# A nanobody against a Mesorhizobium extensin-like domain

A valine on a beta strand offers a small nonpolar foothold among the glutamates and short loops of this site. The target is an extensin-like C-terminal domain-containing protein from an unclassified Mesorhizobium, possibly just one domain of it, and the binder is a nanobody. All structures and outcomes here were computed, so real binding may differ.

Target: MACRSRLRARGVEFTEHAPVSDPTGCSVPHPLTVRSLGPGVELSPAAVLNCATAEAAAKLTAEVIAPAAKSILGSELVAIGNSSAYVCRPRNGTTKLSEHAFGNALDIGSFSLADGRSIAVTATSAPKDADFLARVRMTACGPFKTVLGPGTDADHAQHFHLDLAHRRSGATYCR

Starting nanobody: EVQLVESGGGVVQPGGSLRLSCVASRIRVSLKIMAWYRQTPGNQRDWLATILRTGKLFYADSVKGRFTVSRDNAKNTVYLQMNSLRPEDTALYYCRDILGNYWGQGTLVTVSS

In silico complex, binder last:
């Protein structure tokens, strides 16, 4: 309840849905379909997330991503490319569910600017694009507890993976 | 299949005005980030303006104050109002659904005396 109110105050656009669950253990008790992470910033396609993850993503967008797009790239951020959000599956062929199975993860594949540019998440980018991507990745660590991306492994070569996995003492895992 | 059809191009004297239309099918312009571009021979397409789903507008410095984007959701149409036209505005004008990466065929604007 309080989280949804904070999302609305930030200008996040979302709809609330009935609980999502699966016999394998996937569960999002209060799922949101998120279409926007703040005024004028679409999340495309819309993402199914729990409220805490939506809030962390919206805060990162307002405080880091949007200002960095303006200052580093010279144009306004207008969309964030959702490569994955809620997905009910185990990781790496194990029985352990990924944070995506709890609506607790967002994979970002690209950033779209008002002037029509699309900045793909990749290891090899033009210098200003690389500076922007590095800024986003570095500052996502802390607000998100897991941050993975290009260079972590082959599975993350074309997106940032952000999640709120709980670890002892609030530790982060950022590569 | 998504189609964007531009119209309203033509020949106009310097200082004149034109309004271009972009009629969409298979998408709703009210739900999309739509943009206008132009292209002169031998050059890449230049971005001119963007309208967000929310109605927020962005303009390239070269056209700010002279060009205005609007849309009519009932007609599923995006407009480009071009005022104070100059010979350097002579170009083929395109609309685009930015995130879907759909382009129209273009409409020619010629500004000459």
């Amino acid at each position: 309840m309080a989280c949804r109110s904070r999302l609305r105050a930030r200008g996040v656009e979302f709809t609330e849905h009935a609980p999502v669950s699966d016999p394998t253990g996937c569960s999002v008790p209060h799922p949101l379909t998120v279409r926007s992470l703040g005024p004028g910033v679409e999340l495309s396609p819309a993402a199914v997330l729990n409220c805490a993850t939506a809030e962390a993503a919206a805060k990162l967008t307002a405080e880091v991503i949007a200002p960095a797009a303006k200052s580093i790239l010279g144009s306004e951020l207008v969309a964030i490319g959702n490569s994955s959000a809620y997905v009910c599956r185990p990781r790496n062929g194990t029985t352990k569910l990924s944070e995506h199975a709890f609506g607790n993860a967002l994979d970002i594949g690209s950033f779209s600017l008002a002037d029509g540019r699309s900045i793909a998440v990749t290891a090899t980018s033009a210098p200003k694009d690389a500076d922007f991507l590095a800024r986003v990745r570095m500052t996502a660590c802390g607000p998100f507890k897991t941050v993975l991306g290009p260079g972590t492994d082959a599975d993350h070569a074309q997106h940032f993976h952000l999640d709120l996995a709980h670890r002892r003492s609030g530790a982060t895992y950022c590569r | 299949e998504v189609q964007l059809v531009e119209s309203g191009g033509g020949v106009v004297q310097p200082g004149g005005s034109l309004r271009l239309s972009c009629v969409a099918s298979r998408i709703r312009v009210s739900l999309k980030i739509m943009a206008w571009y132009r292209q002169t021979p031998g050059n890449q397409r230049d971005w001119l303006a963007t309208i967000l789903r929310t109605g927020k507008l962005f303009y390239a410095d070269s056209v700010k104050g002279r060009f205005t984007v609007s849309r009519d959701n009932a007609k599923n149409t995006v407009y480009l109002q071009m005022n104070s036209l100059r010979p350097e505005d002579t170009a083929l004008y395109y609309c685009r659904d930015i995130l879907g990466n759909y382009w129209g065929q273009g409409t020619l604007v010629t500004v000459s005396s």

Numbering runs sequentially along each chain, without an antibody scheme. Each design was made from the best so far, the incumbent, and compared with it.

Initially, binder I33, L52 and F58 gathered around that valine, the target's V78. Binder R53 paired with target E13 and E42, while binder W47, T50 and R96 hydrogen-bonded to the target backbone at A114 or G116.

## R to K at position 53, T to D at position 54

These CDR2 substitutions together were predicted to impair binding. Binder R53 had formed salt bridges with target E13 and E42, but lysine, whose charged tip is narrower, kept only E13. Binder D54 merely grazed target G40 and added negative charge near glutamates. Either substitution could have been responsible, and the starting nanobody remained the incumbent.

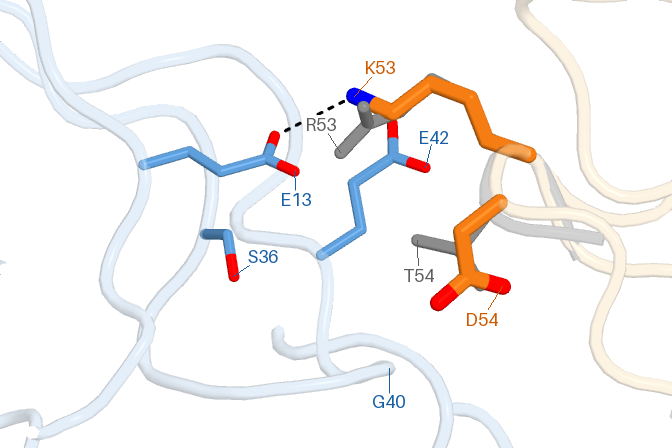
R to K at 53 and T to D at 54 near target E13, G40 and E42, with old side chains gray, new ones orange and target residues blue. In every panel, a dashed line is a polar contact in that particular model; the description keeps to bonds found in a majority of the models.

## L to E at position 31

Predicted binding improved with glutamate at this CDR1 position. The leucine had made no consistent contact, whereas E31 formed a salt bridge with target R35. Binder R53 now also lay against R35, an awkward meeting of positive charges that the glutamate may have offset. This design became the incumbent.

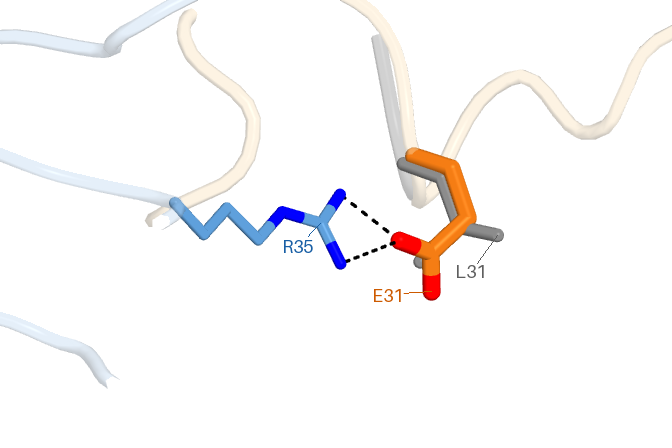
L to E at 31 beside target R35.

## L to W at position 99

Tryptophan in CDR3 was predicted to impair binding severely and was not kept. Binder L99 had rested against target A79, but with W99 the nanobody could not be placed reliably. The large, rigid ring may not have fitted where leucine lay.

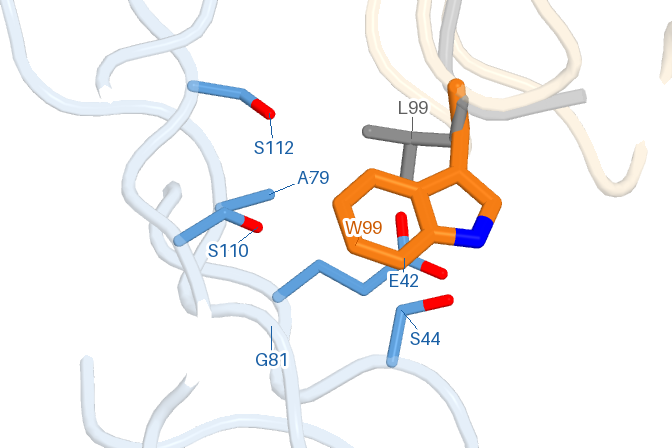
L to W at 99 near target E42, S44 and A79.

## E to L at position 31, F to N at position 58

This pair sharply impaired predicted binding, so E31 and F58 stayed. Restoring leucine removed the salt bridge to target R35. In CDR2, F58 had covered target E76, V78 and A114, while the smaller, polar asparagine packed only against A114. Binder K56 gained a salt bridge to target E76, apparently too little to compensate.

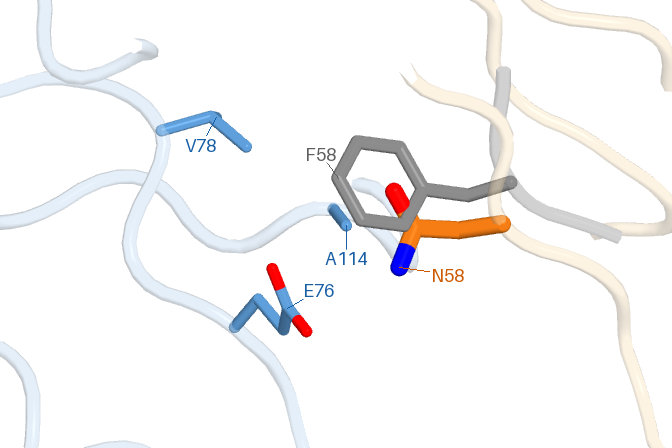
F to N at 58 with target E76, V78 and A114.

## L to H at position 99

Histidine was predicted to impair binding greatly, and the incumbent stood. Leucine's contact with target A79 gave way to an uncertain binding arrangement. Histidine is much smaller than tryptophan, so ring shape or polarity may have mattered as well as bulk.

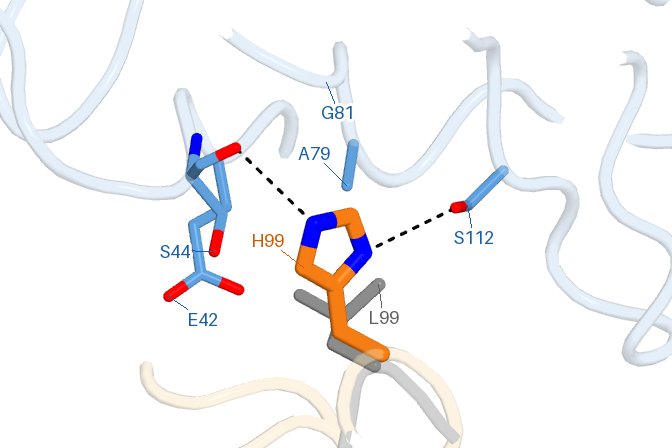
L to H at 99 near target E42, S44 and A79.

## L to W at position 52

This CDR2 substitution was predicted to impair binding and was dropped. Binder L52 had packed against target G40 and V78. Tryptophan spread further, onto target V41 and E42, and made backbone hydrogen bonds with G40 and V78, while binder I33 lost its contact with E42. Crowding may have offset the gains, but the contacts alone do not explain the decline.

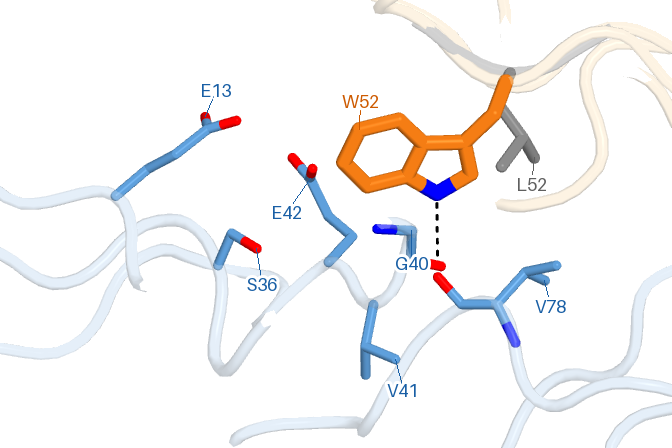
L to W at 52 with target G40, V41, E42 and V78.

## R to F at position 53, R to K at position 96

Predicted binding was heavily impaired, and both arginines were retained. Phenylalanine could not replace the salt bridges from binder R53 to target E13 and E42. In CDR3, R96 had hydrogen-bonded to the backbone of target G116, which the shorter lysine might reach less easily. No dependable complex emerged, and the two effects could not be separated.

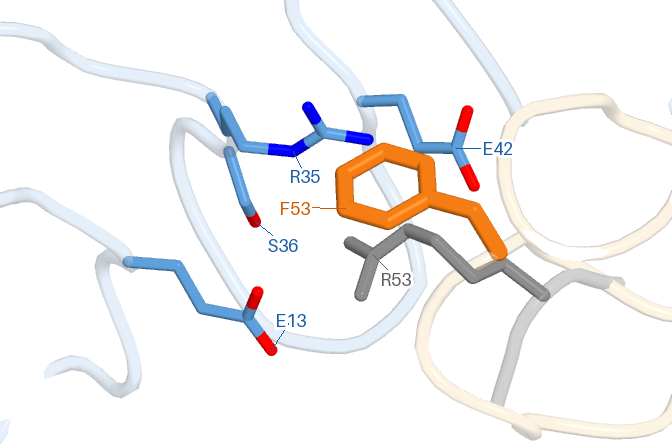
R to F at 53 near target E13, R35 and E42.

## T to K at position 50, R to Y at position 53

These CDR2 substitutions were predicted to impair binding badly, leaving the incumbent in place. Binder T50 had hydrogen-bonded to the backbone of target A114, where a long lysine might be hard to accommodate. Tyrosine removed the positive charge facing target E13 and E42. Both are plausible costs, but the modelled arrangement was too uncertain to show new contacts.

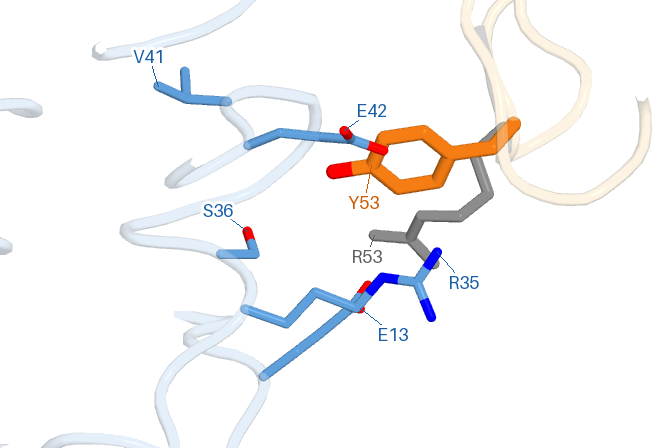
R to Y at 53, laid onto the earlier design's pose, near target E13, R35 and E42.

## R to I at position 28, T to N at position 54

Together, these were predicted to improve binding, and both entered the incumbent. Neither arginine nor isoleucine at position 28 in CDR1 touched the target consistently. Binder N54 brushed target G40, where threonine had made no stable contact. So light a touch does not explain the gain, and neither substitution can be credited alone.

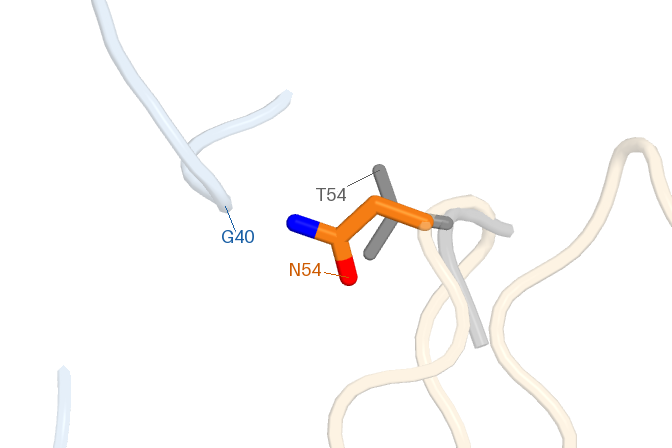
T to N at 54 beside target G40.

## F to S at position 58

Serine impaired predicted binding, so phenylalanine stayed. In the incumbent, binder F58 packed against target E76 and A114, which the tiny serine scarcely reached. Binder K56 again paired with E76, and binder I98 settled against target G116, but the lost nonpolar packing probably mattered more.

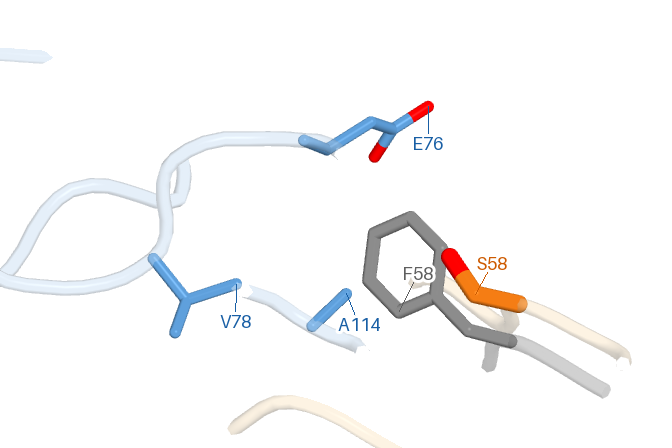
F to S at 58 with target E76, V78 and A114.

## L to F at position 99

A large loss of predicted binding followed, and leucine was kept. Binder L99 had been lying against target E42 and A79, while F99 yielded no trustworthy placement. Because phenylalanine is nonpolar, polarity could not be the whole explanation here. Three different rings had now fared poorly, suggesting a spot suited to leucine's flexible, branched shape.

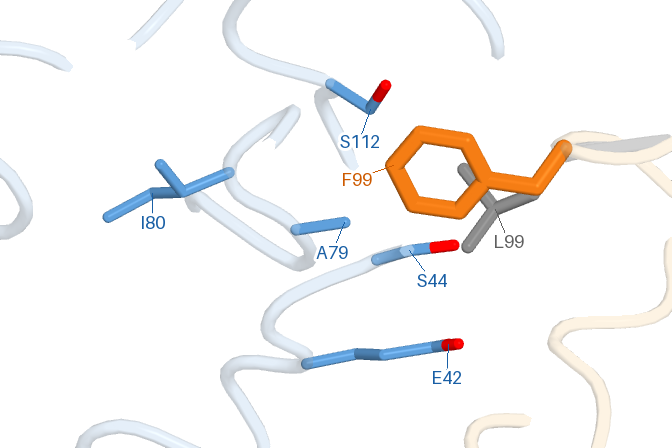
L to F at 99 near target E42, S44 and A79.

## I to D at position 28

Predicted binding was essentially unchanged, and I28 was retained. Neither side chain made lasting contact with the target. Tolerance of both a hydrophobic and an acidic residue suggests that this binder position contributed little directly.

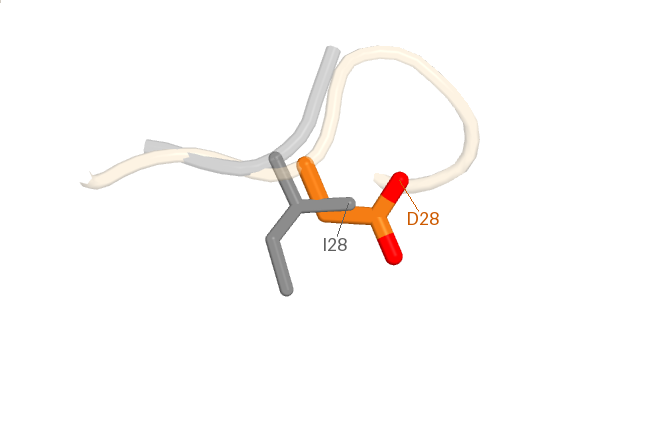
I to D at 28, with no target residue close enough to draw.

## I to V at position 33, I to N at position 98

The combination was predicted to impair binding substantially and was set aside. In CDR1, I33 had packed against target E42 and V78, but valine, one carbon shorter, only skimmed E42. In CDR3, I98 had lightly touched target A114 and G116, and asparagine grazed only G116. Position 33 lost more contact, although its share of the effect was not isolated.

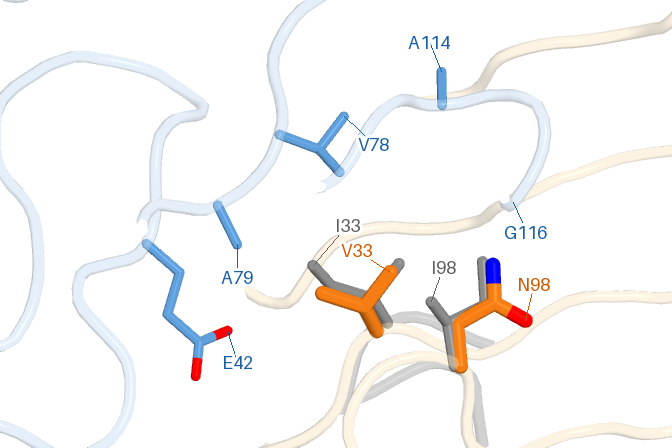
I to V at 33 and I to N at 98 with target E42, V78, A114 and G116.

## I to L at position 33, R to H at position 53

Here predicted binding was severely impaired, and the incumbent held. Leucine branches differently from isoleucine, which may have spoiled the fit against target E42 and V78. Histidine, short and mostly neutral, was unlikely to reproduce arginine's salt bridges to target E13 and E42. The nanobody's position was unresolved, so neither explanation could be checked.

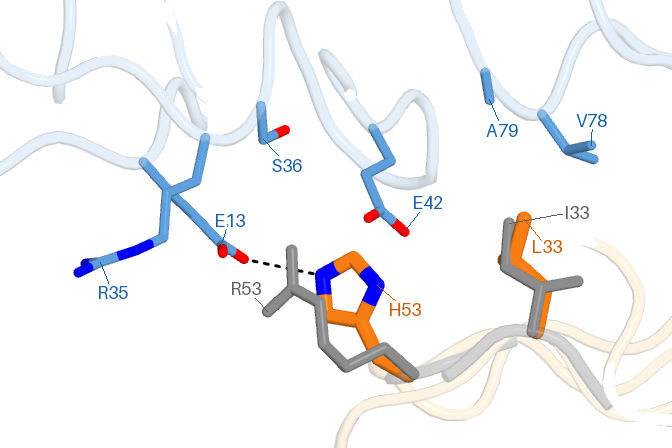
I to L at 33 and R to H at 53 near target E13, E42 and V78.

## F to I at position 58

Isoleucine was predicted to improve binding and was carried forward. Like phenylalanine, it packed against target E76 and A114. Meanwhile, binder K56 formed a salt bridge with E76, framework Y37 hydrogen-bonded to the backbone of target D115, and binder I98 packed against target G116.

The K56 salt bridge had also appeared with asparagine and serine at position 58, suggesting that removing the ring made room for it. Only isoleucine seemed to allow this while preserving both packing contacts.

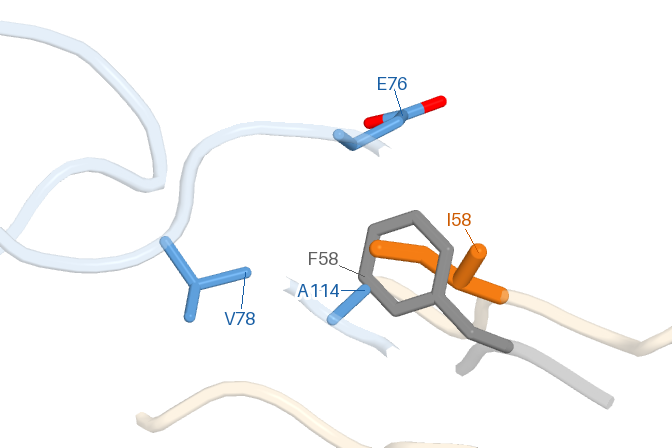
F to I at 58 with target E76, V78 and A114.

## K to Y at position 56

This CDR2 substitution was predicted to impair binding greatly, so lysine remained. Binder K56 had paired with target E76, which the uncharged tyrosine hardly touched. As a lone substitution, it gave fairly direct support for the value of that salt bridge.

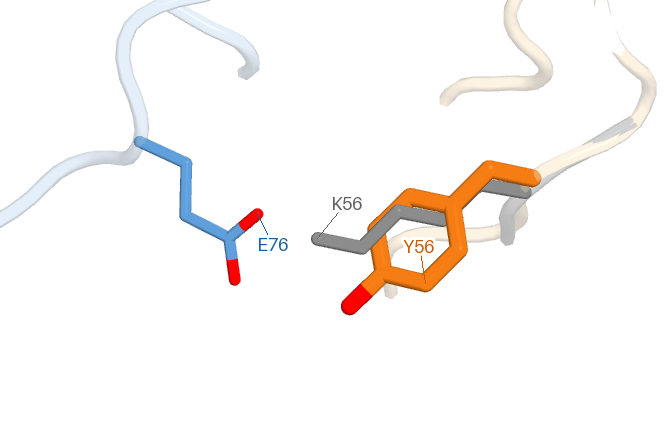
K to Y at 56 beside target E76.

## I to M at position 33

With methionine, predicted binding was markedly impaired, and the incumbent was unchanged. Binder I33 had spanned target E42 and V78, whereas M33 held only V78, and binder Y37 lost its hydrogen bond to target D115. Together with the valine and leucine designs, this suggests that isoleucine's particular shape mattered beyond its hydrophobicity.

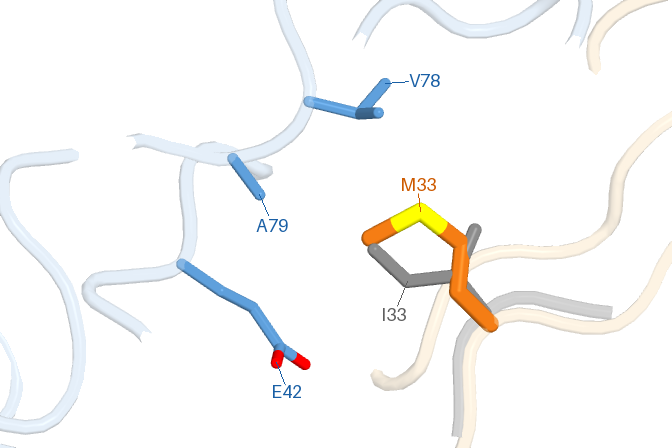
I to M at 33 with target E42, V78 and A79.

## The resulting nanobody and what the predictions favor

The best design carried I28, E31, N54 and I58. It was predicted to bind far better than the starting nanobody, with a confidently modelled interface.

Final nanobody: EVQLVESGGGVVQPGGSLRLSCVASRIIVSEKIMAWYRQTPGNQRDWLATILRNGKLIYADSVKGRFTVSRDNAKNTVYLQMNSLRPEDTALYYCRDILGNYWGQGTLVTVSS

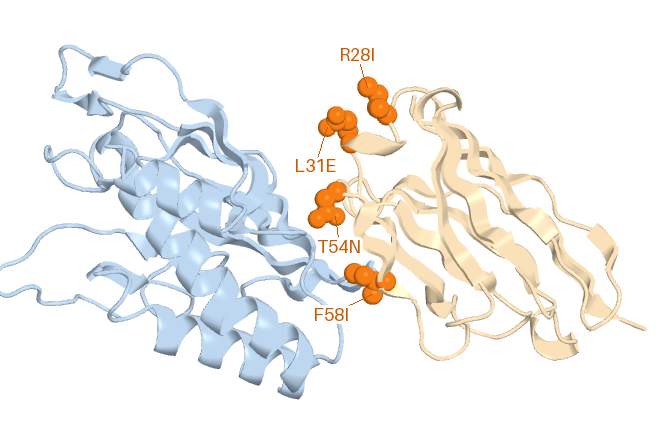
The whole final complex, with the target pale blue, the binder pale orange and side chains that differ from the start as orange spheres.

The predictions favor aliphatic side chains of the right shape: binder I33 and L52 against target V78, I58 against target E76 and A114, and L99 against target A79. They also favor positive charges facing the target's glutamates, with binder R53 reaching E13 and E42 and binder K56 reaching E76. Glutamate at binder position 31 helped when introduced, although its salt bridge to target R35 was not among the final contacts.

Binder Y37, W47, T50 and R96 anchored the target backbone from A114 to G116 through hydrogen bonds, with I98 packed alongside. None of these was tested alone.

The predictions argue against rings at binder position 99, tryptophan at 52, small polar residues at 58 and loss of the charge at 56. Every design that replaced I33 or R53 also fared worse, though mostly alongside a second substitution.